# Nanobody designs against a Bacillota toxin

The target is a toxin from Bacillota, or possibly one domain of it.

Target sequence: MPTTEEIEKYLELVRLFIVEDKVDFIKGSDEKYTLGKLGISITDAFEMVKDLDVKNYYRGPSPDHRYPSQQVWEFGIPEIFEDEIPPHRDLYVKLTFRNTRGDLLMMSFHKARDLITYPYK

Starting nanobody, numbered sequentially along the chain: QVQLVESGGGLVQPGGSLRLSCAASRSLFSSIVAGWYRQAPGKERESVASHLTDDILLYADSVKGRFTISRDNAKNTVYLQMNSLKPEDTAVYYCTTWDLKRSKWSWGQGTQVTVSS

A model of the two together, with the target as the first chain:
């Protein structure tokens, strides 16, 4: 498990790429639904990611379940979906850096499907 | 795993110049970011300069106009040219890059820069 310093340095890099607009967003059905449900743009979603902190850390780096060659970092934002029941109230965010594109990819941005734990809350 | 080795630190008078070098162990010195951080005694480690993709160069406000980051891909080396050095630039300078395979930062061991009359 990474230290708080390692998470802070990861999030510094994430914020740099967002500020420099070196980002991409996976437009899956869950991600499109989430943007619509929250009434926000892709830009707004990245603004929420810029505000992530060590206390939002869930887990990673680890291989992605669907694309095991991708190393991902996972975060949660508590109580975003007030009309849901636990554990689905939290927003799940999954991030990876891609060498070939030179960018930060938001791979997941949707309501939690499983309980998100916050080791540094 | 990328191994990073810094060199070029030393003692210099105010107004002087130093050029730091960082050699990487692999031909792919990270394509998304390479950078320099510094840590002065009793202070947090801070970003100094970053070389992102597509020749995006970022500098801390305290060093803009005085420091220049550059990269020589043929030599797997990143440089920090430090001009008009001030006593407040005294720190251990660390080279860093993003290790994509491990999804982690890799750090050098650091090189001391001391600016003193």
């Amino acid at each position: 498990m990474p230290t708080t310093e390692e998470i802070e340095k990861y999030l510094e890099l994430v914020r740099l790429f967002i500020v420099e607009d070196k980002v991409d967003f996976i437009k899956g059905s869950d991600e499109k639904y989430t943007l619509g449900k929250l009434g926000i743009s892709i830009t707004d979603a990245f603004e929420m990611v810029k505000d992530l902190d060590v206390k939002n850390y869930y887990r990673g780096p680890s291989p992605d379940h669907r694309y095991p060659s991708q190393q991902v970092w996972e975060f949660g934002i508590p109580e975003i979906f007030e009309d849901e029941i636990p554990p689905h109230r939290d927003l799940y965010v999954k991030l990876t850096f891609r060498n070939t594109r030179g960018d930060l990819l938001m791979m997941s941005f949707h309501k939690a499907r499983d309980l998100i734990t916050y080791p540094y809350k | 795993q990328v191994q990073l080795v810094e060199s070029g630190g030393g003692l210099v008078q105010p107004g002087g110049s130093l050029r730091l070098s960082c050699a990487a162990s692999r031909s792919l010195f990270s394509s998304i970011v390479a950078g320099w951080y510094r840590q002065a005694p009793g202070k947090e480690r801070e970003s100094v300069a970053s070389h992102l993709t597509d020749d995006i160069l970022l500098y801390a406000d305290s060093v803009k106009g005085r420091f220049t980051i550059s990269r020589d891909n043929a030599k797997n080396t990143v440089y920090l040219q430090m001009n008009s050095l001030k006593p407040e630039d005294t720190a251990v300078y660390y080279c860093t890059t993003w290790d994509l395979k491990r999804s982690k930062w890799s750090w050098g061991q650091g090189t001391q820069v001391t600016v003193s009359s």

All structures here are predictions, and every effect on binding is computed from those models rather than measured.

## Design 1: I32F and L100D

Combining I32F in CDR1 with L100D in CDR3 is predicted to diminish binding sharply. In the parent, Ile32 rests against the target's Phe17 and Phe97, while Leu100 lies against its Phe97 and Asn99. The variant cannot be placed reliably, so its contacts are unknown. A rigid ring at position 32 may crowd the target's aromatics, and a carboxylate at position 100 is a poor partner for Phe97, but the two effects cannot be separated. The starting design remains the parent.

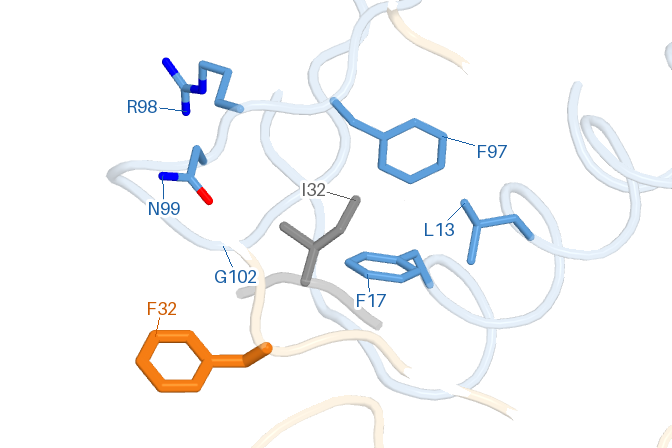
I32F laid onto the parent's pose near target Phe17 and Phe97, with the old side chain gray, the new one orange and target residues blue. Each close-up shows one of several predicted models, with close polar atoms joined by dashes; the text follows the consensus of the predictions, so the two can differ.

## Design 2: S31I and T53S

With S31I in CDR1 and T53S in CDR2, the modelled interaction gets much weaker. The parent's Ser31 only grazes the target's Asn99, whereas Thr53 sits against the target's Gly102 and hydrogen-bonds to its backbone. No dependable pose emerges for the variant. Serine at position 53 keeps the hydroxyl but loses a methyl group that may help seat it, and isoleucine at position 31 brings nonpolar bulk beside a polar amide. Either could be responsible, and neither is kept.

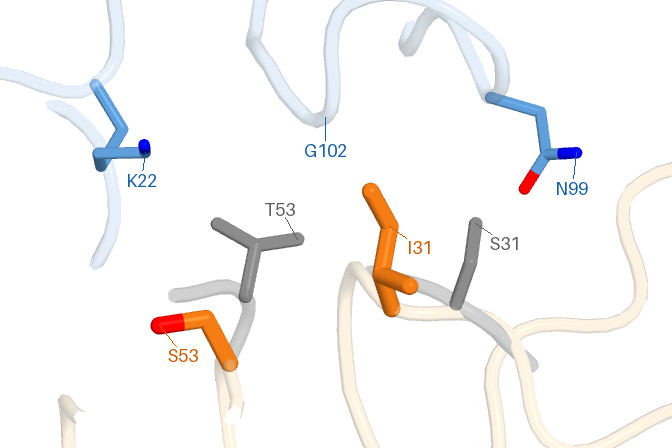
S31I and T53S laid onto the parent's pose, with target Lys22, Asn99 and Gly102.

## Design 3: V33Y

Predicted affinity rises with V33Y in CDR1. Valine reaches only the target's Leu13, while tyrosine keeps that contact and extends to Leu16. These leucines lie about a helical turn apart and form a continuous nonpolar surface, so the gain plausibly comes from the ring covering more of it. This design becomes the parent.

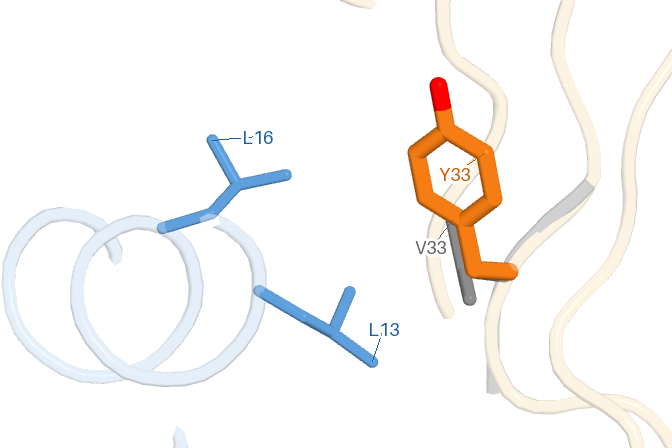
V33Y beside target Leu13 and Leu16.

## Design 4: S30L

The CDR1 substitution S30L leaves predicted binding essentially unchanged. Ser30 has only a marginal contact with the target's Asn99, and leucine makes no consistent contact at all. The added hydrophobic surface seems to have nothing to bury itself against. The parent keeps its serine.

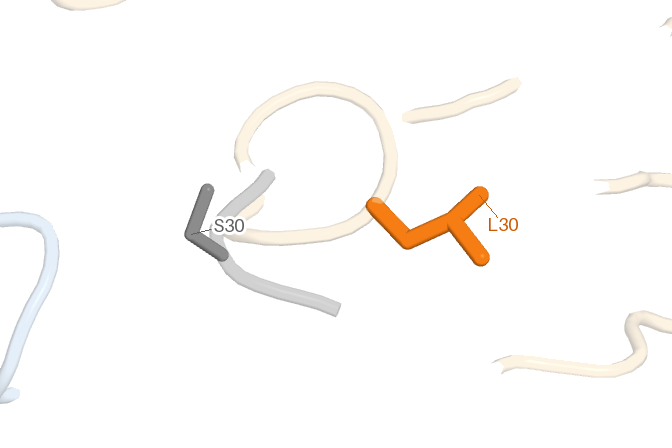
S30L, with the old binder laid onto the new pose and no target residue close enough to draw.

## Design 5: L58F

L58F, in CDR2, causes a steep fall in predicted affinity. The parent's Leu58 lies against Leu16 and Glu20 on the target helix, and with phenylalanine the model no longer settles on a trustworthy complex. Both side chains are hydrophobic, so shape is the likelier problem: a longer, flat ring may not fit where a branched aliphatic group does. Leu58 stays.

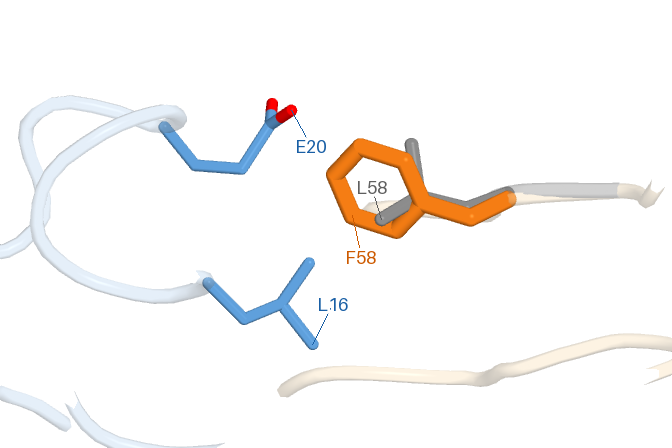
L58F laid onto the parent's pose next to target Leu16 and Glu20.

## Design 6: Y33V and I56Q

The modelled interaction gets far weaker when the reversion Y33V is paired with I56Q in CDR2. Val33 still touches the target's Leu13 but gives up Leu16, and the binder's Leu52 also loses Leu16. At position 56, isoleucine lies against the target's Glu20 and Lys22. Glutamine hydrogen-bonds to both but keeps close nonpolar contact only with Lys22.

The reversion undoes a known gain, so the share due to I56Q is uncertain. The new hydrogen bonds evidently do not make up for what is lost, perhaps because water already satisfies these charged groups well. The parent is unchanged.

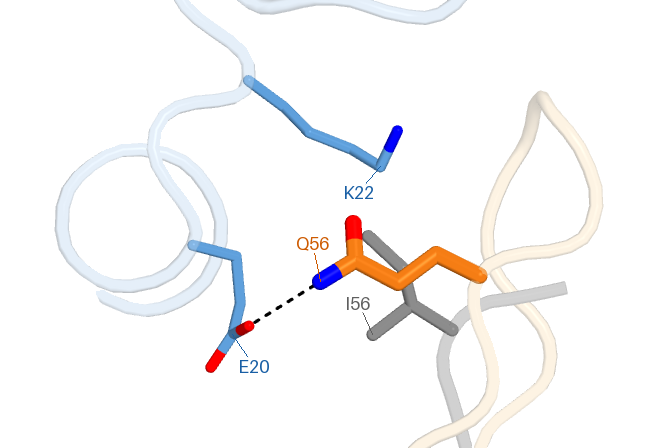
I56Q with target Glu20 and Lys22.

## Design 7: I32G

On its own, I32G is predicted to diminish binding severely. The parent's Ile32 fits against the target's Phe17, Phe97 and Gly102, and without that side chain the pose becomes uncertain. Glycine probably leaves a hydrophobic gap and may also make CDR1 more flexible. The result suggests that Ile32 is an anchor, and it is retained.

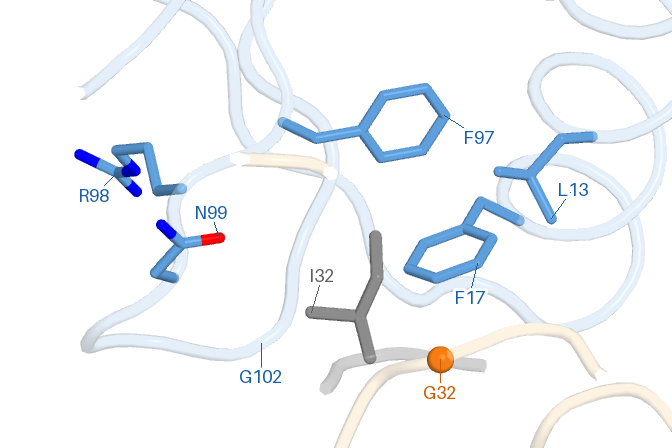
I32G amid target residues including Phe17, Phe97 and Gly102.

## Design 8: Y33Q and L52G

Predicted affinity falls a long way with Y33Q in CDR1 and L52G in CDR2. In the parent, Tyr33 covers the target's Leu13 and Leu16, and Leu52 meets its Leu16, Phe17 and Glu20. The variant yields no credible complex. One substitution makes a side chain more polar and the other removes one, so together they probably strip much of the nonpolar cover from this helix. Their separate costs are unknown, and both are dropped.

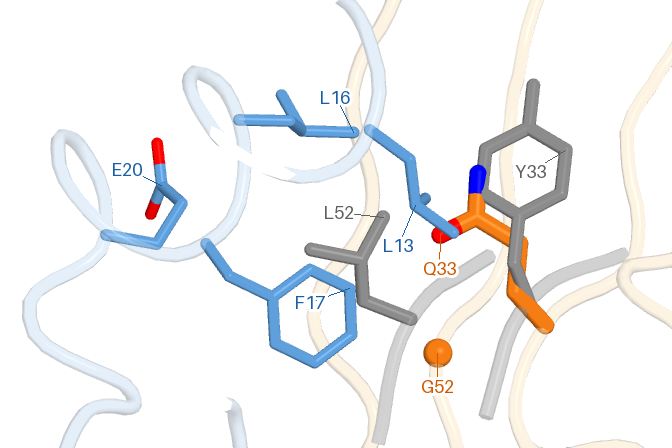
Y33Q and L52G laid onto the parent's pose along target Leu13, Leu16, Phe17 and Glu20.

## Design 9: T53Y

With T53Y in CDR2, the modelled interaction gets weaker. Tyrosine stays against the target's Gly102 and adds contact with Arg101, but threonine's hydrogen bond to the Gly102 backbone disappears. The neighbouring binder residue Asp54 also loses its salt bridge to the target's Lys22. The large ring appears to disturb the loop's polar interactions, costing more than its extra surface returns. Thr53 is kept.

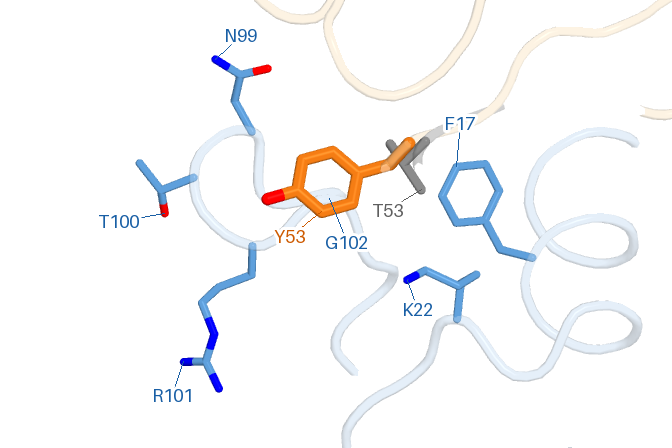
T53Y near target Lys22, Arg101 and Gly102.

## Design 10: I32L

I32L makes no appreciable difference to predicted affinity. Leucine touches the same target residues as isoleucine: Phe17, Phe97 and Gly102. Set beside the glycine result, this suggests that the site needs nonpolar volume of about this size but tolerates a shift in branching. With nothing gained, the parent keeps Ile32.

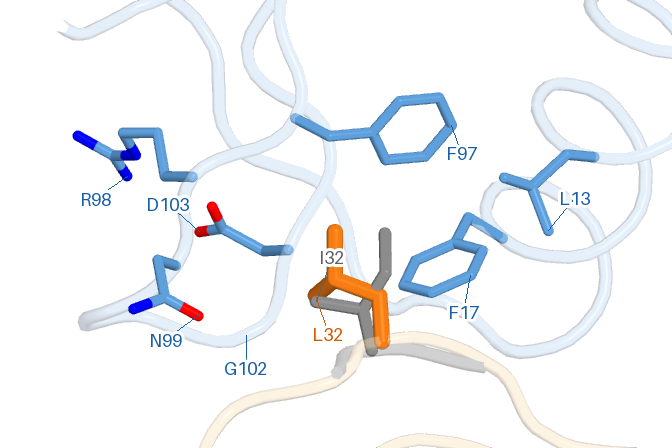
I32L with target Phe17, Phe97, Gly102 and their neighbours.

## Design 11: K104H

The CDR3 substitution K104H is predicted to diminish binding greatly. The parent's Lys104 forms a salt bridge with the target's Glu6, and the histidine variant has no well-defined pose. Histidine is shorter and mostly uncharged at neutral pH, so it probably lacks both the reach and the charge to sustain this pairing. Lys104 remains.

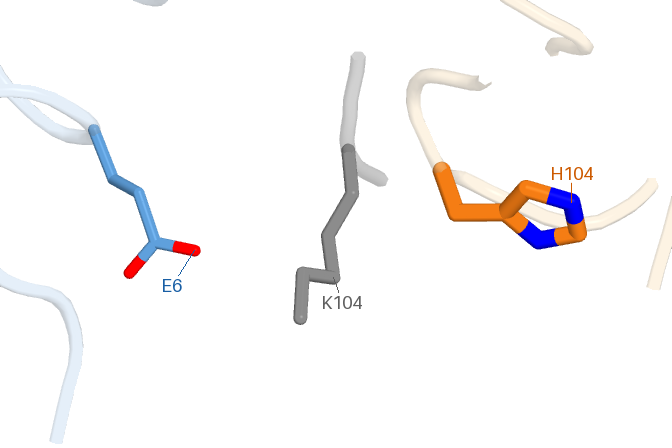
K104H laid onto the parent's pose beside target Glu6.

## Design 12: W98F

W98F, in CDR3, is predicted to boost binding. Phenylalanine contacts the same target residues as tryptophan, namely Tyr10, Leu13 and Phe97, so the contacts at this position do not explain the gain. Elsewhere, the binder's Lys104 now rests against the target's Pro61. The smaller ring may fit the hydrophobic site more comfortably and let the loop settle closer. This design becomes the parent, carrying Tyr33 and Phe98.

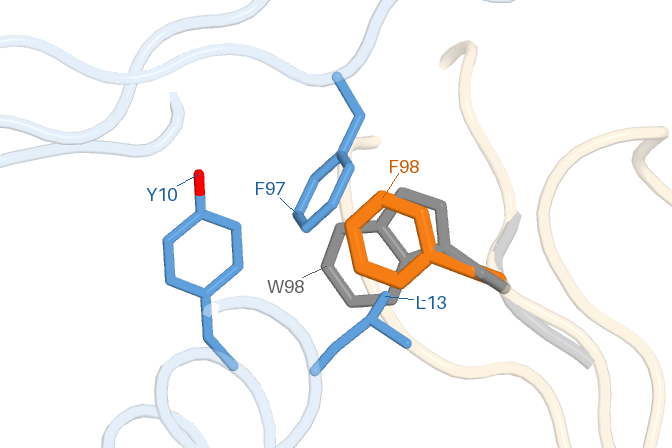
W98F among target Tyr10, Leu13 and Phe97.

## Design 13: L100I and W105F

Making L100I and W105F together in CDR3 leaves the modelled interaction much weaker. The parent's Leu100 touches the target's Phe97 and Asn99. Trp105 lies against the target's Lys9 and Leu13 and hydrogen-bonds to the Lys9 backbone. The variant's placement is too uncertain to show new contacts. Isoleucine moves a branch point, while phenylalanine removes both ring area and a hydrogen-bond donor, but this design alone cannot assign the loss. The pair is not carried forward.

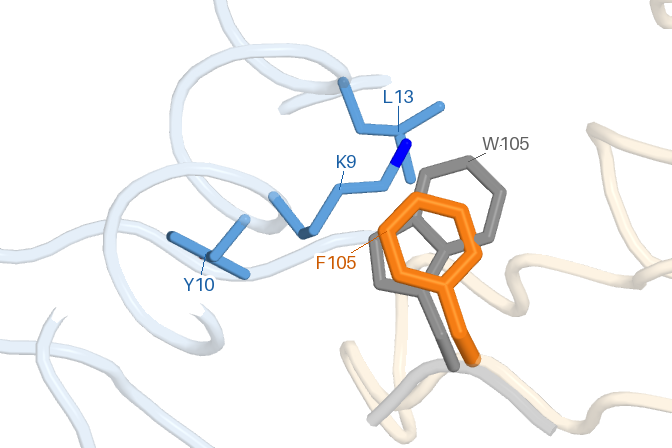
W105F laid onto the parent's pose near target Lys9, Tyr10 and Leu13.

## Design 14: S31I and W105F

For S31I combined with W105F, predicted affinity drops steeply. In this parent, Ser31 hydrogen-bonds to the target's Asn99, which an isoleucine side chain cannot do. Phenylalanine likewise cannot reproduce the bond from Trp105 to the target's Lys9 backbone. The model gives no reliable arrangement for the variant. Each substitution has now appeared in another weakened pair, which casts suspicion on both without isolating either. The parent stands.

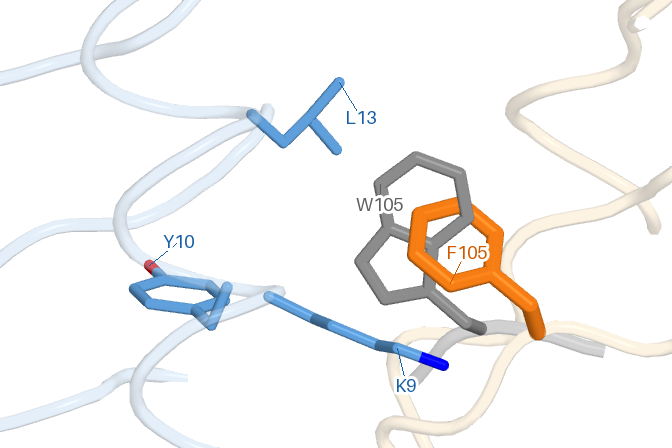
W105F with target Lys9, Tyr10 and Leu13.

## Design 15: L28F and L100I

The modelled interaction gets stronger with L28F in CDR1 and L100I in CDR3. Position 28 makes no lasting target contact as either residue, and Ile100 touches the target's Phe97 and Asn99 just as leucine does.

The differences lie elsewhere. The binder's Ser31 gains a backbone hydrogen bond to the target's Asn99, Ile32 also reaches Asn99, and Thr53 meets the target's Phe17. Meanwhile, Tyr33 loses contact with the target's Leu16, and Leu58 with its Glu20. This looks like a small shift of the binder toward Asn99, though neither substitution can be credited alone. Both are carried into the new parent.

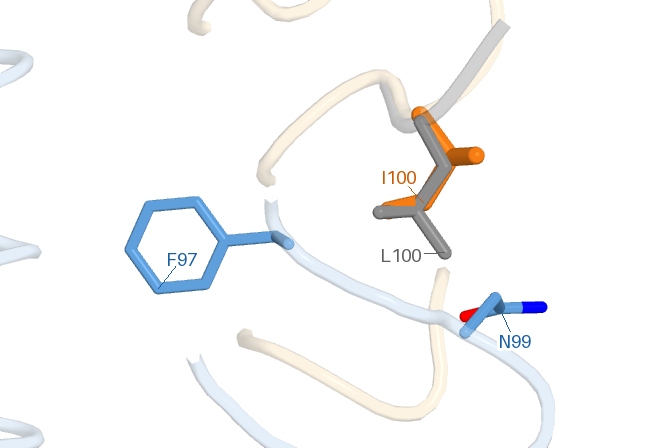
L100I against target Phe97 and Asn99.

## Design 16: W105F

Made alone, W105F is predicted to diminish binding drastically. The parent's Trp105 covers the target's Lys9 and Leu13 and hydrogen-bonds to the Lys9 backbone, whereas the phenylalanine variant has no convincing pose. The indole's NH, its broader surface or both appear to be needed. This substitution could by itself account for the losses in designs 13 and 14, so those results say little about its partners. Trp105 stays.

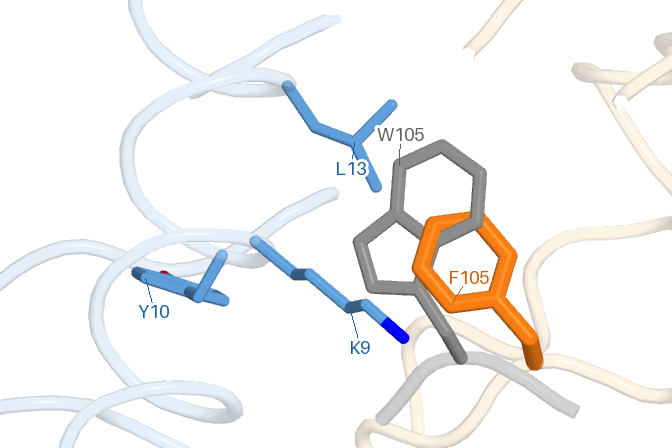
W105F shown with target Lys9, Tyr10 and Leu13.

## The final design

Design 15 is the best overall, differing from the start by L28F, V33Y, W98F and L100I. Its interface is modelled with confidence, and its predicted binding is far stronger than that of the starting nanobody.

Final sequence: QVQLVESGGGLVQPGGSLRLSCAASRSFFSSIYAGWYRQAPGKERESVASHLTDDILLYADSVKGRFTISRDNAKNTVYLQMNSLKPEDTAVYYCTTFDIKRSKWSWGQGTQVTVSS

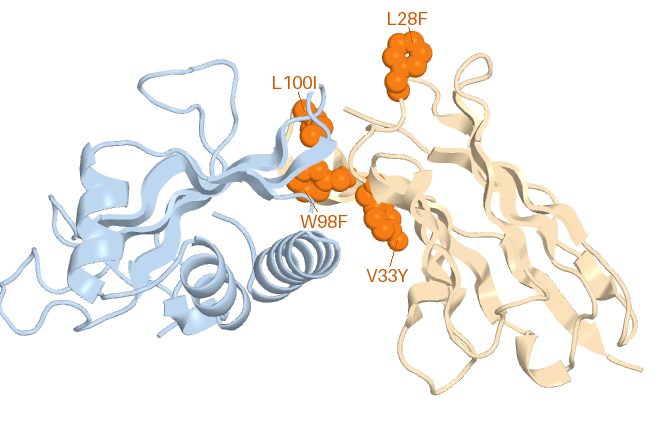
The whole final complex, with the target pale blue, the binder pale orange and side chains that differ from the start as orange spheres.

## What this target wants from a binder

The predictions favor closely fitted hydrophobic side chains over the target's Tyr10, Leu13, Phe17 and Phe97. On the binder, that means isoleucine or leucine at position 32, tyrosine over valine at 33, and phenylalanine over tryptophan at 98. Leu52 and Ile100 complete this cover, although neither is tested in isolation.

Around that core, the models favor specific polar pairings. Position 105 needs tryptophan's combination of a broad ring and a hydrogen bond to the target's Lys9 backbone. Lysine at 104 pairs with the target's Glu6, and a compact threonine at 53 bonds to its Gly102 backbone. The final model also links binder Asp54 to target Lys22, Ser31 to Asn99, Ser103 to Trp73, and framework Tyr37 to Lys9 and Glu12, so these are sensible to preserve.

The predictions argue against emptying position 32, placing the tested aromatic rings at 53 or 58, or making the conservative-looking swaps K104H and W105F. Polar replacements at 33, 56 and 100 also fare poorly, though only in combinations, and a leucine at 30, which finds no target contact, brings no computed benefit.